Researcher: The target is large ribosomal subunit protein bL21: MYAIIKTGGKQYRVTEGQMLKVEKLAQDVGQSVKFDDVLMVAAGDELHIGTPSVKDAAVTAEVVDQGRQAKIEIIKFKRRKHHMKRQGHRQDFTAVKITEIALGKAKKEVKTDGA

The starting binder is: GIYFMKKLIKFMRELAKERGLKIKIYLKTYKEDGKIVYTIHVYLRDKKGRIRFIIIEEVKGEVELNYFTPEEQEEYEFREDDPEIYEVIDKLMQ

Folding the sequences together gives this model.
């Protein structure tokens, strides 16, 4: 099961338990974040495609780090990079851990511990 | 704009037909922060049933393309008049 979310003007492929870096968010480490702009959810053979967002879908995450220096270069062999407005100070990001992908009704009710 | 997105759609439909890929494309336009966002969501299924997803967004001539498979994501940036967009799409739809 995975989802595609949009946050900070960018799109991210996410799965439950995944760590990822997104555009800087205001929440502090340890706080929960809810991403309501879910573009797609793939649950096994079911595909929920948004128009542009999947209705009532949300992805919940926990902030695990803030403001780490972006030492990461885009090591992509990709095309000729166009003149990019260096967007200036877009160095900061927020690392989050995806805790839940929800389809708008307590769909993930399988509790391994039985409740 | 819309003309640019429709050109990409036509290109991708023709390419999918040539390569035997099943394709679904959804074109949406909406406002975000006072800017018009043109976006297409492209769903591809190959002969092995593998699903690939391409999202292309254009705002004021700046194009952002995201390519997704079950395992990875790749991101590309272009100007809408950059012919390299077609080369990248060609590669991604193989």
């Amino acid at each position: 099961m995975y989802a595609i979310i949009k946050t900070g003007g960018k799109q991210y492929r996410v799965t439950e338990g995944q760590m990822l870096k997104v555009e800087k968010l205001a929440q502090d480490v340890g706080q929960s974040v809810k991403f309501d702009d879910v573009l797609m959810v793939a649950a096994g053979d079911e595909l929920h495609i948004g128009t542009p967002s999947v209705k009532d879908a949300a992805v919940t995450a926990e902030v695990v780090d803030q403001g780490r220096q972006a030492k990461i270069e885009i090591i992509k062999f990709k095309r000729r990079k166009h003149h990019m407005k260096r967007q200036g100070h877009r160095q900061d990001f927020t690392a989050v851990k995806i805790t839940e992908i929800a389809l708008g009704k307590a769909k993930k009710e399988v509790k391994t511990d039985g409740a | 704009g819309i003309y640019f997105m429709k050109k990409l759609i036509k290109f991708m439909r023709e390419l999918a037909k040539e390569r035997g890929l099943k394709i679904k494309i959804y074109l949406k336009t909406y406002k975000e922060d006072g800017k018009i966002v043109y976006t297409i969501h492209v769903y591809l299924r190959d002969k092995k049933g593998r699903i690939r997803f391409i999202i292309i967004e254009e705002v004021k001539g700046e194009v952002e393309l995201n390519y997704f498979t079950p395992e990875e994501q790749e991101e590309y940036e272009f100007r809408e008049d950059d012919p390299e967009i077609y080369e990248v799409i060609d590669k991604l739809m193989q």

Modeller: All the structures and binding outcomes here are computed predictions, not measurements.

Researcher: The first step makes K28->R, F53->V, P70->E and E77->Y in the binder. Is that a gain, a loss or neutral for binding?

Modeller: A predicted gain, making this our template. The starting binder has no reliable placement, but this one docks. Its strand residues R28 and V53 rest against target P52 and I4 respectively, and Y77 hydrogen-bonds to target K10. Loop residue E70 meets target Y2, and its backbone bonds to target R13. No single mutation can take the credit.

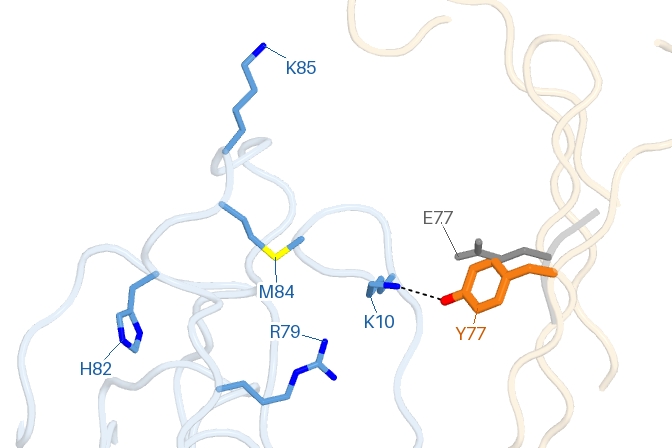
E77->Y near target K10, R79 and H82, with the old side chain gray, the new one orange and target residues blue. Dashes in these pictures mark polar contacts in a single prediction; the discussion ignores those that don't recur across predictions.

Researcher: Would K24->R, Y43->V and E74->A hurt how the binder sticks?

Modeller: Yes, they are predicted to hurt, so the template stays. The docking becomes uncertain. Of these strand residues, only Y43 has steady contacts beforehand, with target M40 and I49. Valine may cover that greasy patch less well in this template.

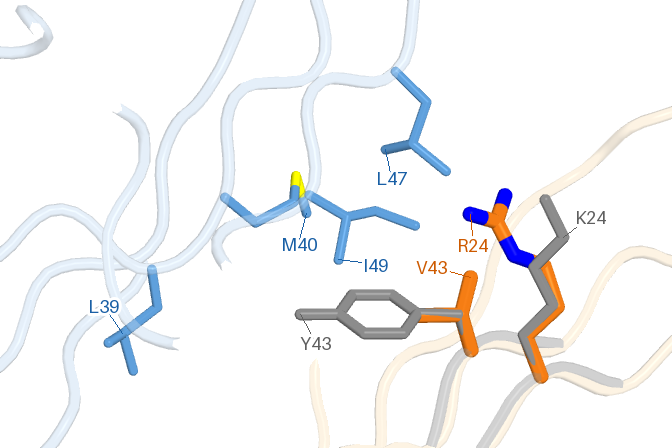
Y43->V and K24->R laid onto the earlier pose, beside target M40, L47 and I49.

Researcher: Are R28->L, E70->Y and E71->R likely to strengthen binding?

Modeller: No, they are modelled as about neutral and are not kept. L28 still lies against target P52, Y70 retains the contacts with target Y2 and R13, and loop position 71 still only grazes that arginine. Binder H41 also reaches target P52, without evident benefit.

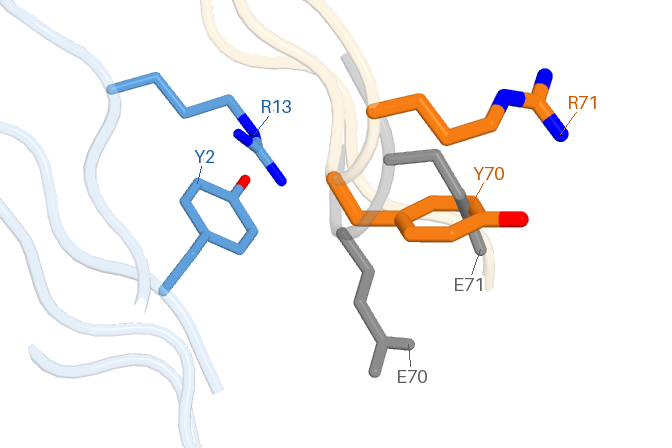
E70->Y and E71->R beside target Y2 and R13.

Researcher: How do K24->R and H41->F affect recognition of the target?

Modeller: Predicted recognition improves, and both enter the template. On the first strand, K24 has no steady partner, whereas R24 hydrogen-bonds to the backbone of target D45 and leans on L47. On the second, F41 keeps histidine's contact with target L39 and adds I49, plausibly because a nonpolar ring suits those aliphatic side chains. The binder shifts, bringing its Y26 onto target L47 and moving its R28 from target P52 to I49 and G50.

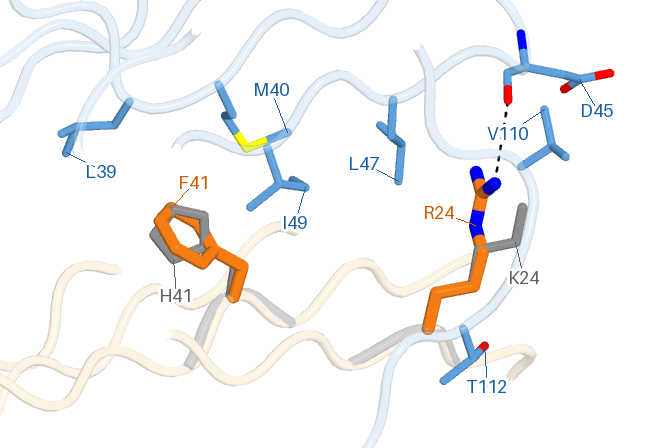
H41->F and K24->R near target L39, D45, L47 and I49, with the old binder laid onto the new pose.

Researcher: Is a variant with E64->T, T69->D, E75->W and E84->Q better, worse or the same as the template?

Modeller: Far worse in the prediction, so it is dropped. No dependable complex emerges. In the template, the first three residues only brush the target, while E84 on the second helix forms a salt bridge with target R79. Removing that charge may contribute.

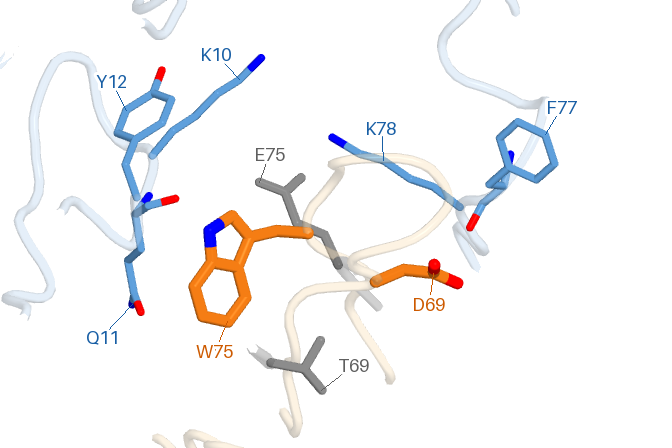
E75->W and T69->D laid onto the earlier pose, near target K10, Q11 and K78.

Researcher: Do I25->M and E75->D reduce affinity?

Modeller: Yes, predicted affinity falls sharply, and neither is kept. The binder loses its defined position, which the contacts do not explain: I25 has no steady target partner, and E75 only skims target K10 and K78.

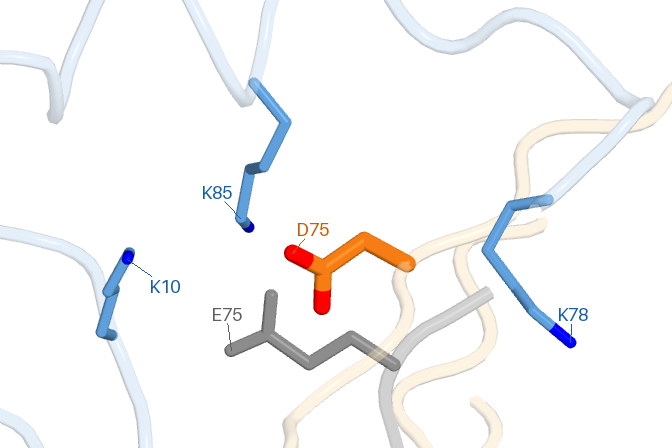
E75->D near target K10, K78 and K85.

Researcher: How would you label F68->N, E70->K, E75->F and Y77->H: gain, loss or neutral?

Modeller: A large predicted loss, leaving the template unchanged. The variant has no clear docking. F68, on the fourth strand, nestles among target I4, Q11, Y12 and R13, while the other three make only glancing contacts. Trading that broad ring for a small polar amide is the likeliest cause, though it is not isolated.

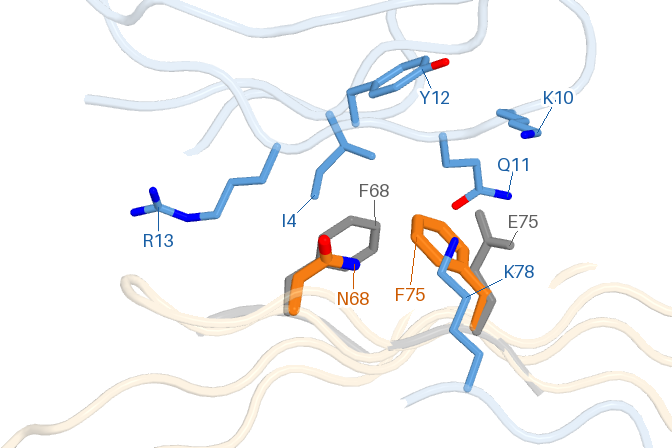
F68->N and E75->F laid onto the earlier pose, by target I4, K10, Q11, Y12 and R13.

Researcher: Would I25->T and E70->P hurt binding?

Modeller: Yes, they are expected to hurt badly, and both are discarded. The placement turns unreliable, although the only contact at stake is E70 brushing target R13. Threonine might weaken the binder's own packing, or proline might constrain its loop, but the contacts establish neither.

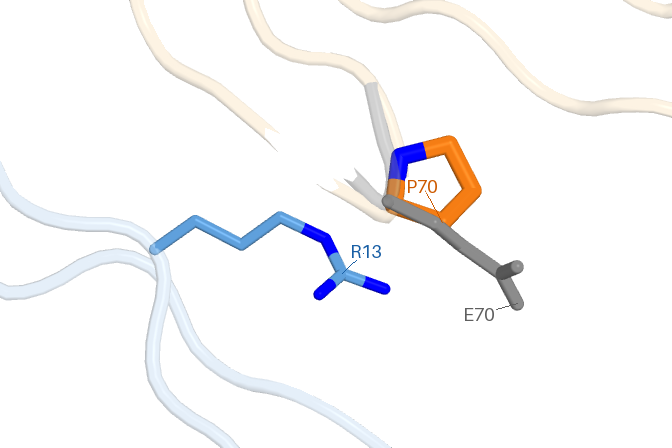
E70->P laid onto the earlier pose, beside target R13.

Researcher: Are V53->F, Q73->Y, E75->Y and F78->H likely to strengthen binding?

Modeller: No, they are predicted to weaken it greatly, so the template stands. There, V53 on the third strand touches target Y2, and Q73 on the fifth hydrogen-bonds to the backbone of target Q11. The variant finds no convincing fit, perhaps because bulky rings crowd those sites.

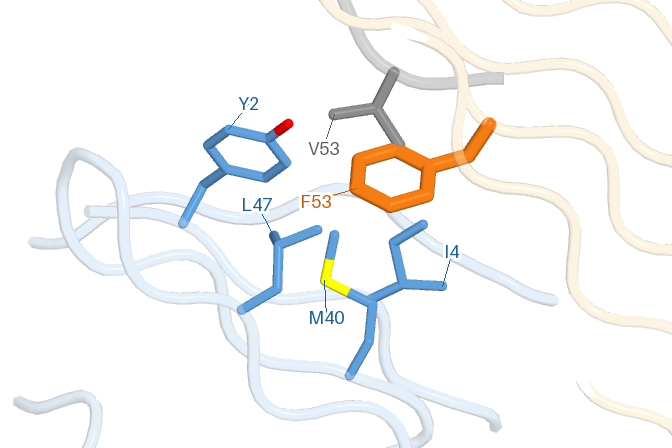
V53->F among target Y2, I4, M40 and L47.

Researcher: What do R24->K and N66->G do to recognition?

Modeller: Modelled recognition suffers severely, and neither carries forward. The docking is unresolved. Lysine keeps the charge but may not reproduce arginine's contacts with target D45 and L47. Glycine removes a side chain resting on target Q11 and could loosen the binder's fourth strand.

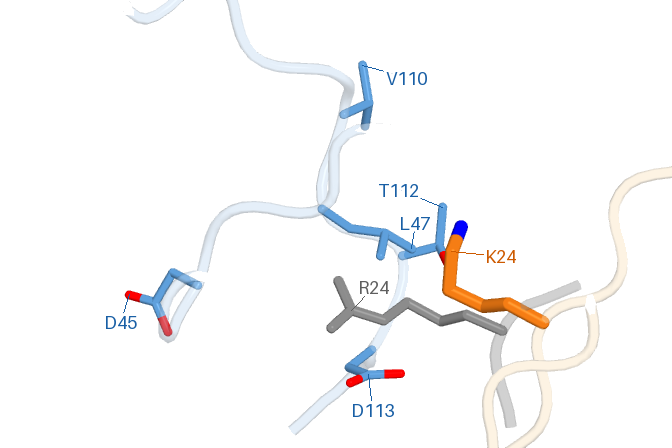
R24->K near target D45 and L47.

Researcher: With R24->Y, F41->E and E64->M, is binding better, worse or the same?

Modeller: Worse, as computed, so these are left out. The binder docks in a shifted position. Y24 loses arginine's hold on target D45 and L47, and M64 merely grazes target Q11. E41 scarcely reaches target L39, where phenylalanine covers both L39 and I49. A carboxylate probably suits that hydrophobic surface poorly.

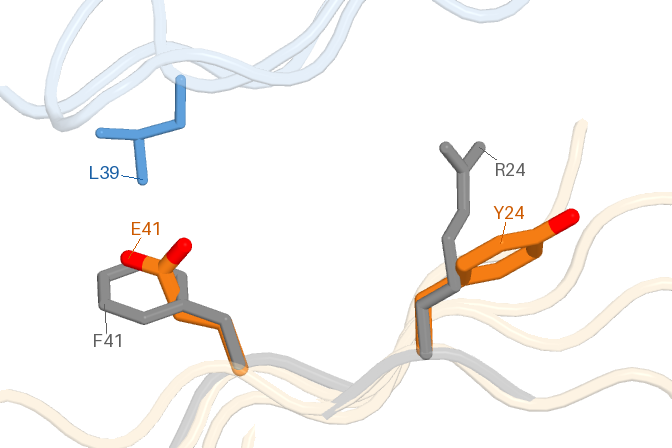
R24->Y and F41->E with target L39, the old binder laid onto the new pose.

Researcher: Do the binder mutations R13->N, L27->K, Y43->W and Y77->D reduce affinity?

Modeller: Yes, expected affinity drops steeply, and the template is retained. No trustworthy arrangement remains. Beforehand, Y43 lies against target L47, Y77 skims target H82, and the other two lack steady partners. Tryptophan could be too large, or lysine could disturb the fold, but these effects cannot be separated.

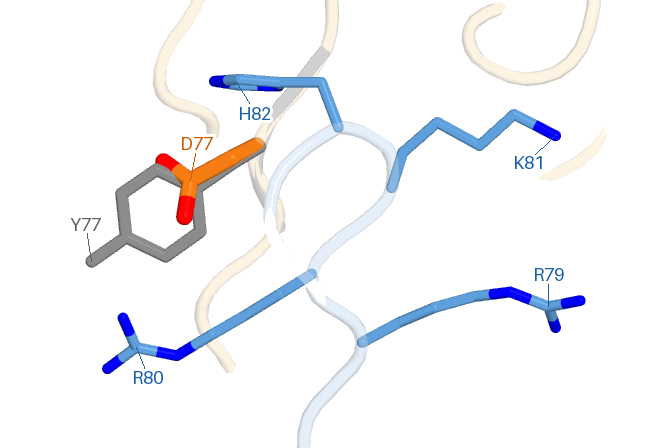
Y77->D laid onto the earlier pose, near target R79, R80, K81 and H82.

Researcher: Is N66->K alone a gain, a loss or neutral?

Modeller: A large predicted loss, so N66 stays. Asparagine sits against target Q11, and with lysine the binder has no settled placement. A longer, positive side chain may fit poorly by a target stretch that includes K10 and R13. The earlier loss involving glycine is also consistent with a preference for asparagine.

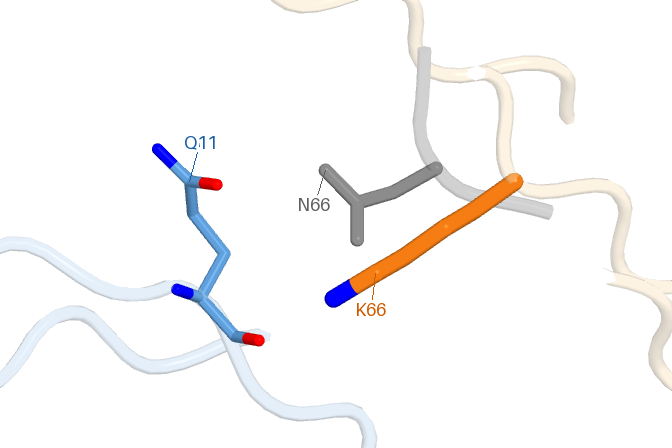
N66->K beside target Q11.

Researcher: Would Y43->V by itself hurt how the binder sticks?

Modeller: No, the prediction shows no real effect, and the template keeps Y43. Tyrosine contacts target L47, whereas valine meets I49 as the binder shifts. Binder R24 and Y26 leave target L47, but F41 gains target M40 and Y30 hydrogen-bonds to target K6. These exchanges may roughly cancel.

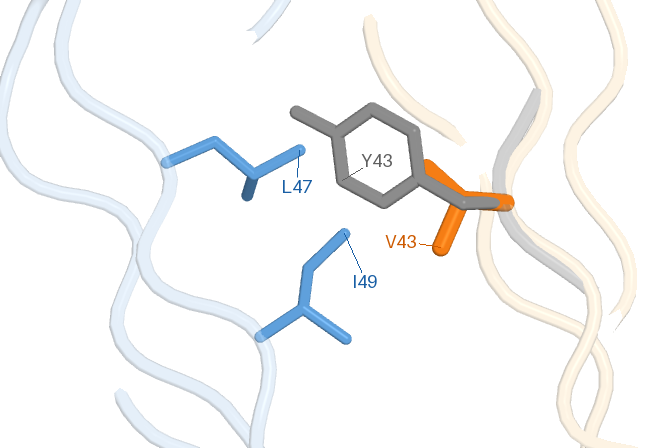
Y43->V near target L47 and I49, with the old binder laid onto the new pose.

Researcher: Is K22->E likely to strengthen binding?

Modeller: Yes, that is the prediction, and E22 joins the template. Neither side chain at this first-strand position steadily touches the target, so the effect appears indirect. Nearby R24 gains a salt bridge with target D45, while binder R28 loses its bond to the backbone of target G50. The charge reversal may help orient R24.

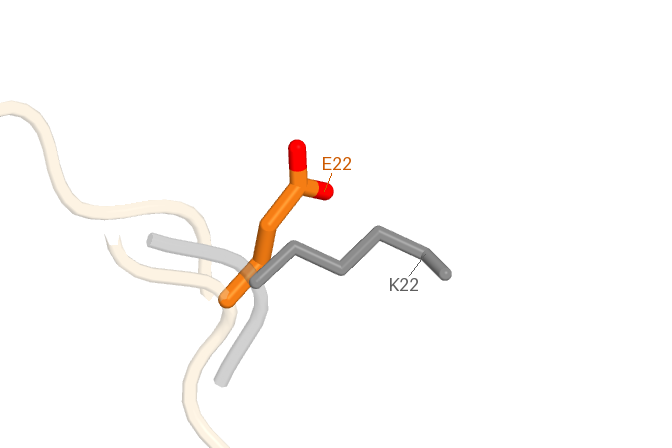
K22->E, with no target residue close enough to be drawn.

Researcher: How does recognition respond to F41->W, V53->F, E75->W and Y77->E?

Modeller: Predicted recognition suffers greatly, and none is adopted. The variant cannot be placed with confidence. All four template residues have target partners: F41 has L39 and I49, V53 has Y2, I4 and M40, E75 forms a salt bridge with K10, and Y77 rests on K85. Larger rings at 41 and 53 may overfill the hydrophobic interface.

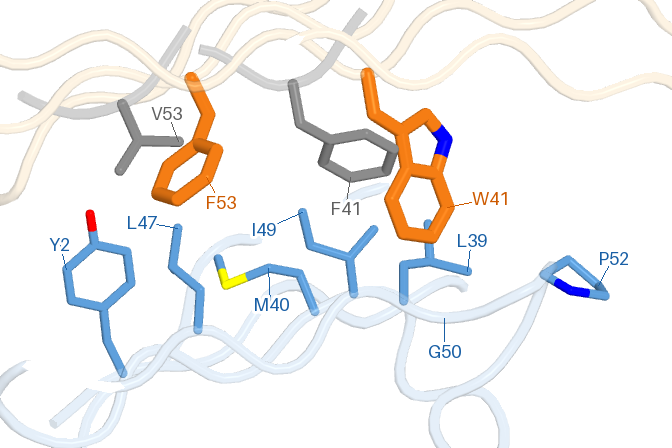
F41->W and V53->F near target Y2, L39, M40 and I49.

Researcher: Does Y77->E on its own reduce affinity?

Modeller: Yes, computed affinity falls, so Y77 remains. Its contact with target K85 gives way to a faint touch on H83, and binder R24 loses its salt bridge with target D45. The drop is smaller than in the previous step, suggesting that the other mutations there add harm.

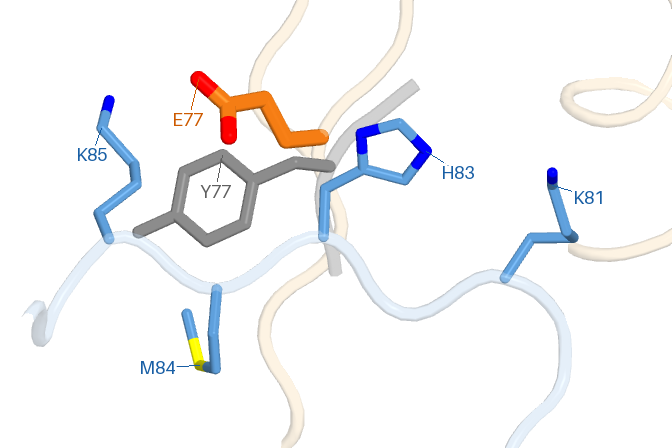
Y77->E near target H83 and K85.

Researcher: Do Y26->F, E57->M and E75->P amount to a gain, a loss or no change?

Modeller: A predicted gain, and all three enter the template. F26 keeps target L47 and I49 while letting go of T112. On the third strand, M57 trades a salt bridge with target K6 for contact with L39. P75 gives up the bridge to target K10 and has no steady partner. Elsewhere, binder Y30 gains target T51, Q73 bonds to the backbone of target R13, and R24 loses its bridge to target D45. Better nonpolar packing may outweigh the lost charge pairs, though no mutation is isolated.

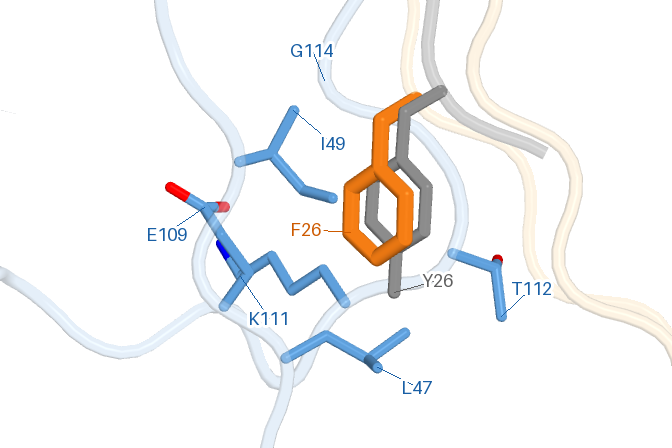
Y26->F near target L47, I49 and T112.

Researcher: Would Y43->V hurt binding in this template?

Modeller: Yes, it is predicted to hurt greatly, so Y43 stays. Tyrosine now hydrogen-bonds to target D45 as well as touching L47. Valine contacts target M40 and L47 but cannot supply that bond. The binder shifts, its V53 trades target I4 for Y2, and its Q73 loses the bond to target R13. The tyrosine's added polar role may explain why a previously neutral mutation is now costly.

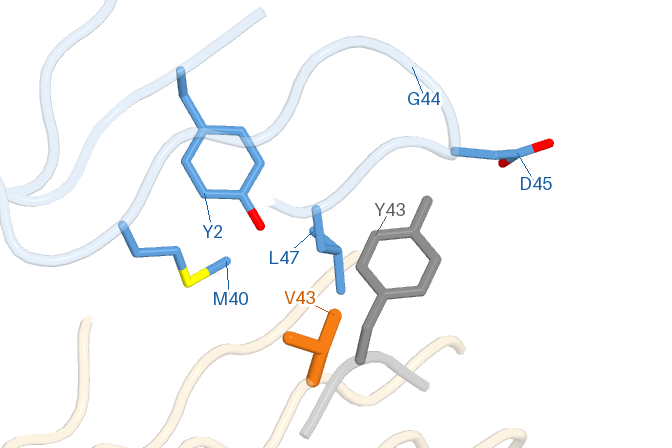
Y43->V near target M40, D45 and L47.

Researcher: Which design is best overall?

Modeller: The template carrying K22->E, K24->R, Y26->F, K28->R, H41->F, F53->V, E57->M, P70->E, E75->P and E77->Y. It has a confidently modelled interface and is predicted to bind far better than the start.

Its sequence is: GIYFMKKLIKFMRELAKERGLEIRIFLRTYKEDGKIVYTIFVYLRDKKGRIRVIIIMEVKGEVELNYFTEEEQEPYYFREDDPEIYEVIDKLMQ

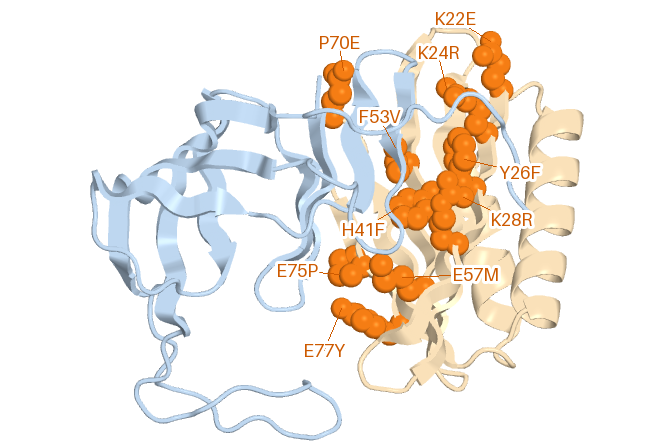
The final complex, with the target pale blue, the binder pale orange and side chains that differ from the start as orange spheres.

Researcher: What does this target want from a binder?

Modeller: The predictions favor a sheet that covers target I4, L39, M40, L47 and I49 with nonpolar side chains: aromatic F26 and F41, flexible M57, and branched V53 and I55. Alongside, they favor a ring at binder 68 spanning target I4 and Q11 to R13, a compact amide at 66 against target Q11, and Q73 bonding to that stretch of backbone.

Around the patch, they favor residues that combine packing with polar bonds. Binder R24 and Y43 each engage target D45 and L47, R45 pairs with that same aspartate, and R28 and Y30 cover target I49, T51 and P52 between them. Glutamate at binder 22 and tyrosine at 77 also fare better than the alternatives compared singly.

The clearest things to avoid are lysine at 66, glutamate at 77 and, once Y43 bonds to target D45, valine at 43. Combined mutations also argue, less directly, against charge or extra bulk at 41, phenylalanine at 53, and replacing R24 or F68. Individual salt bridges can be given up, and a mutation tolerated in one template may be predicted to hurt in another.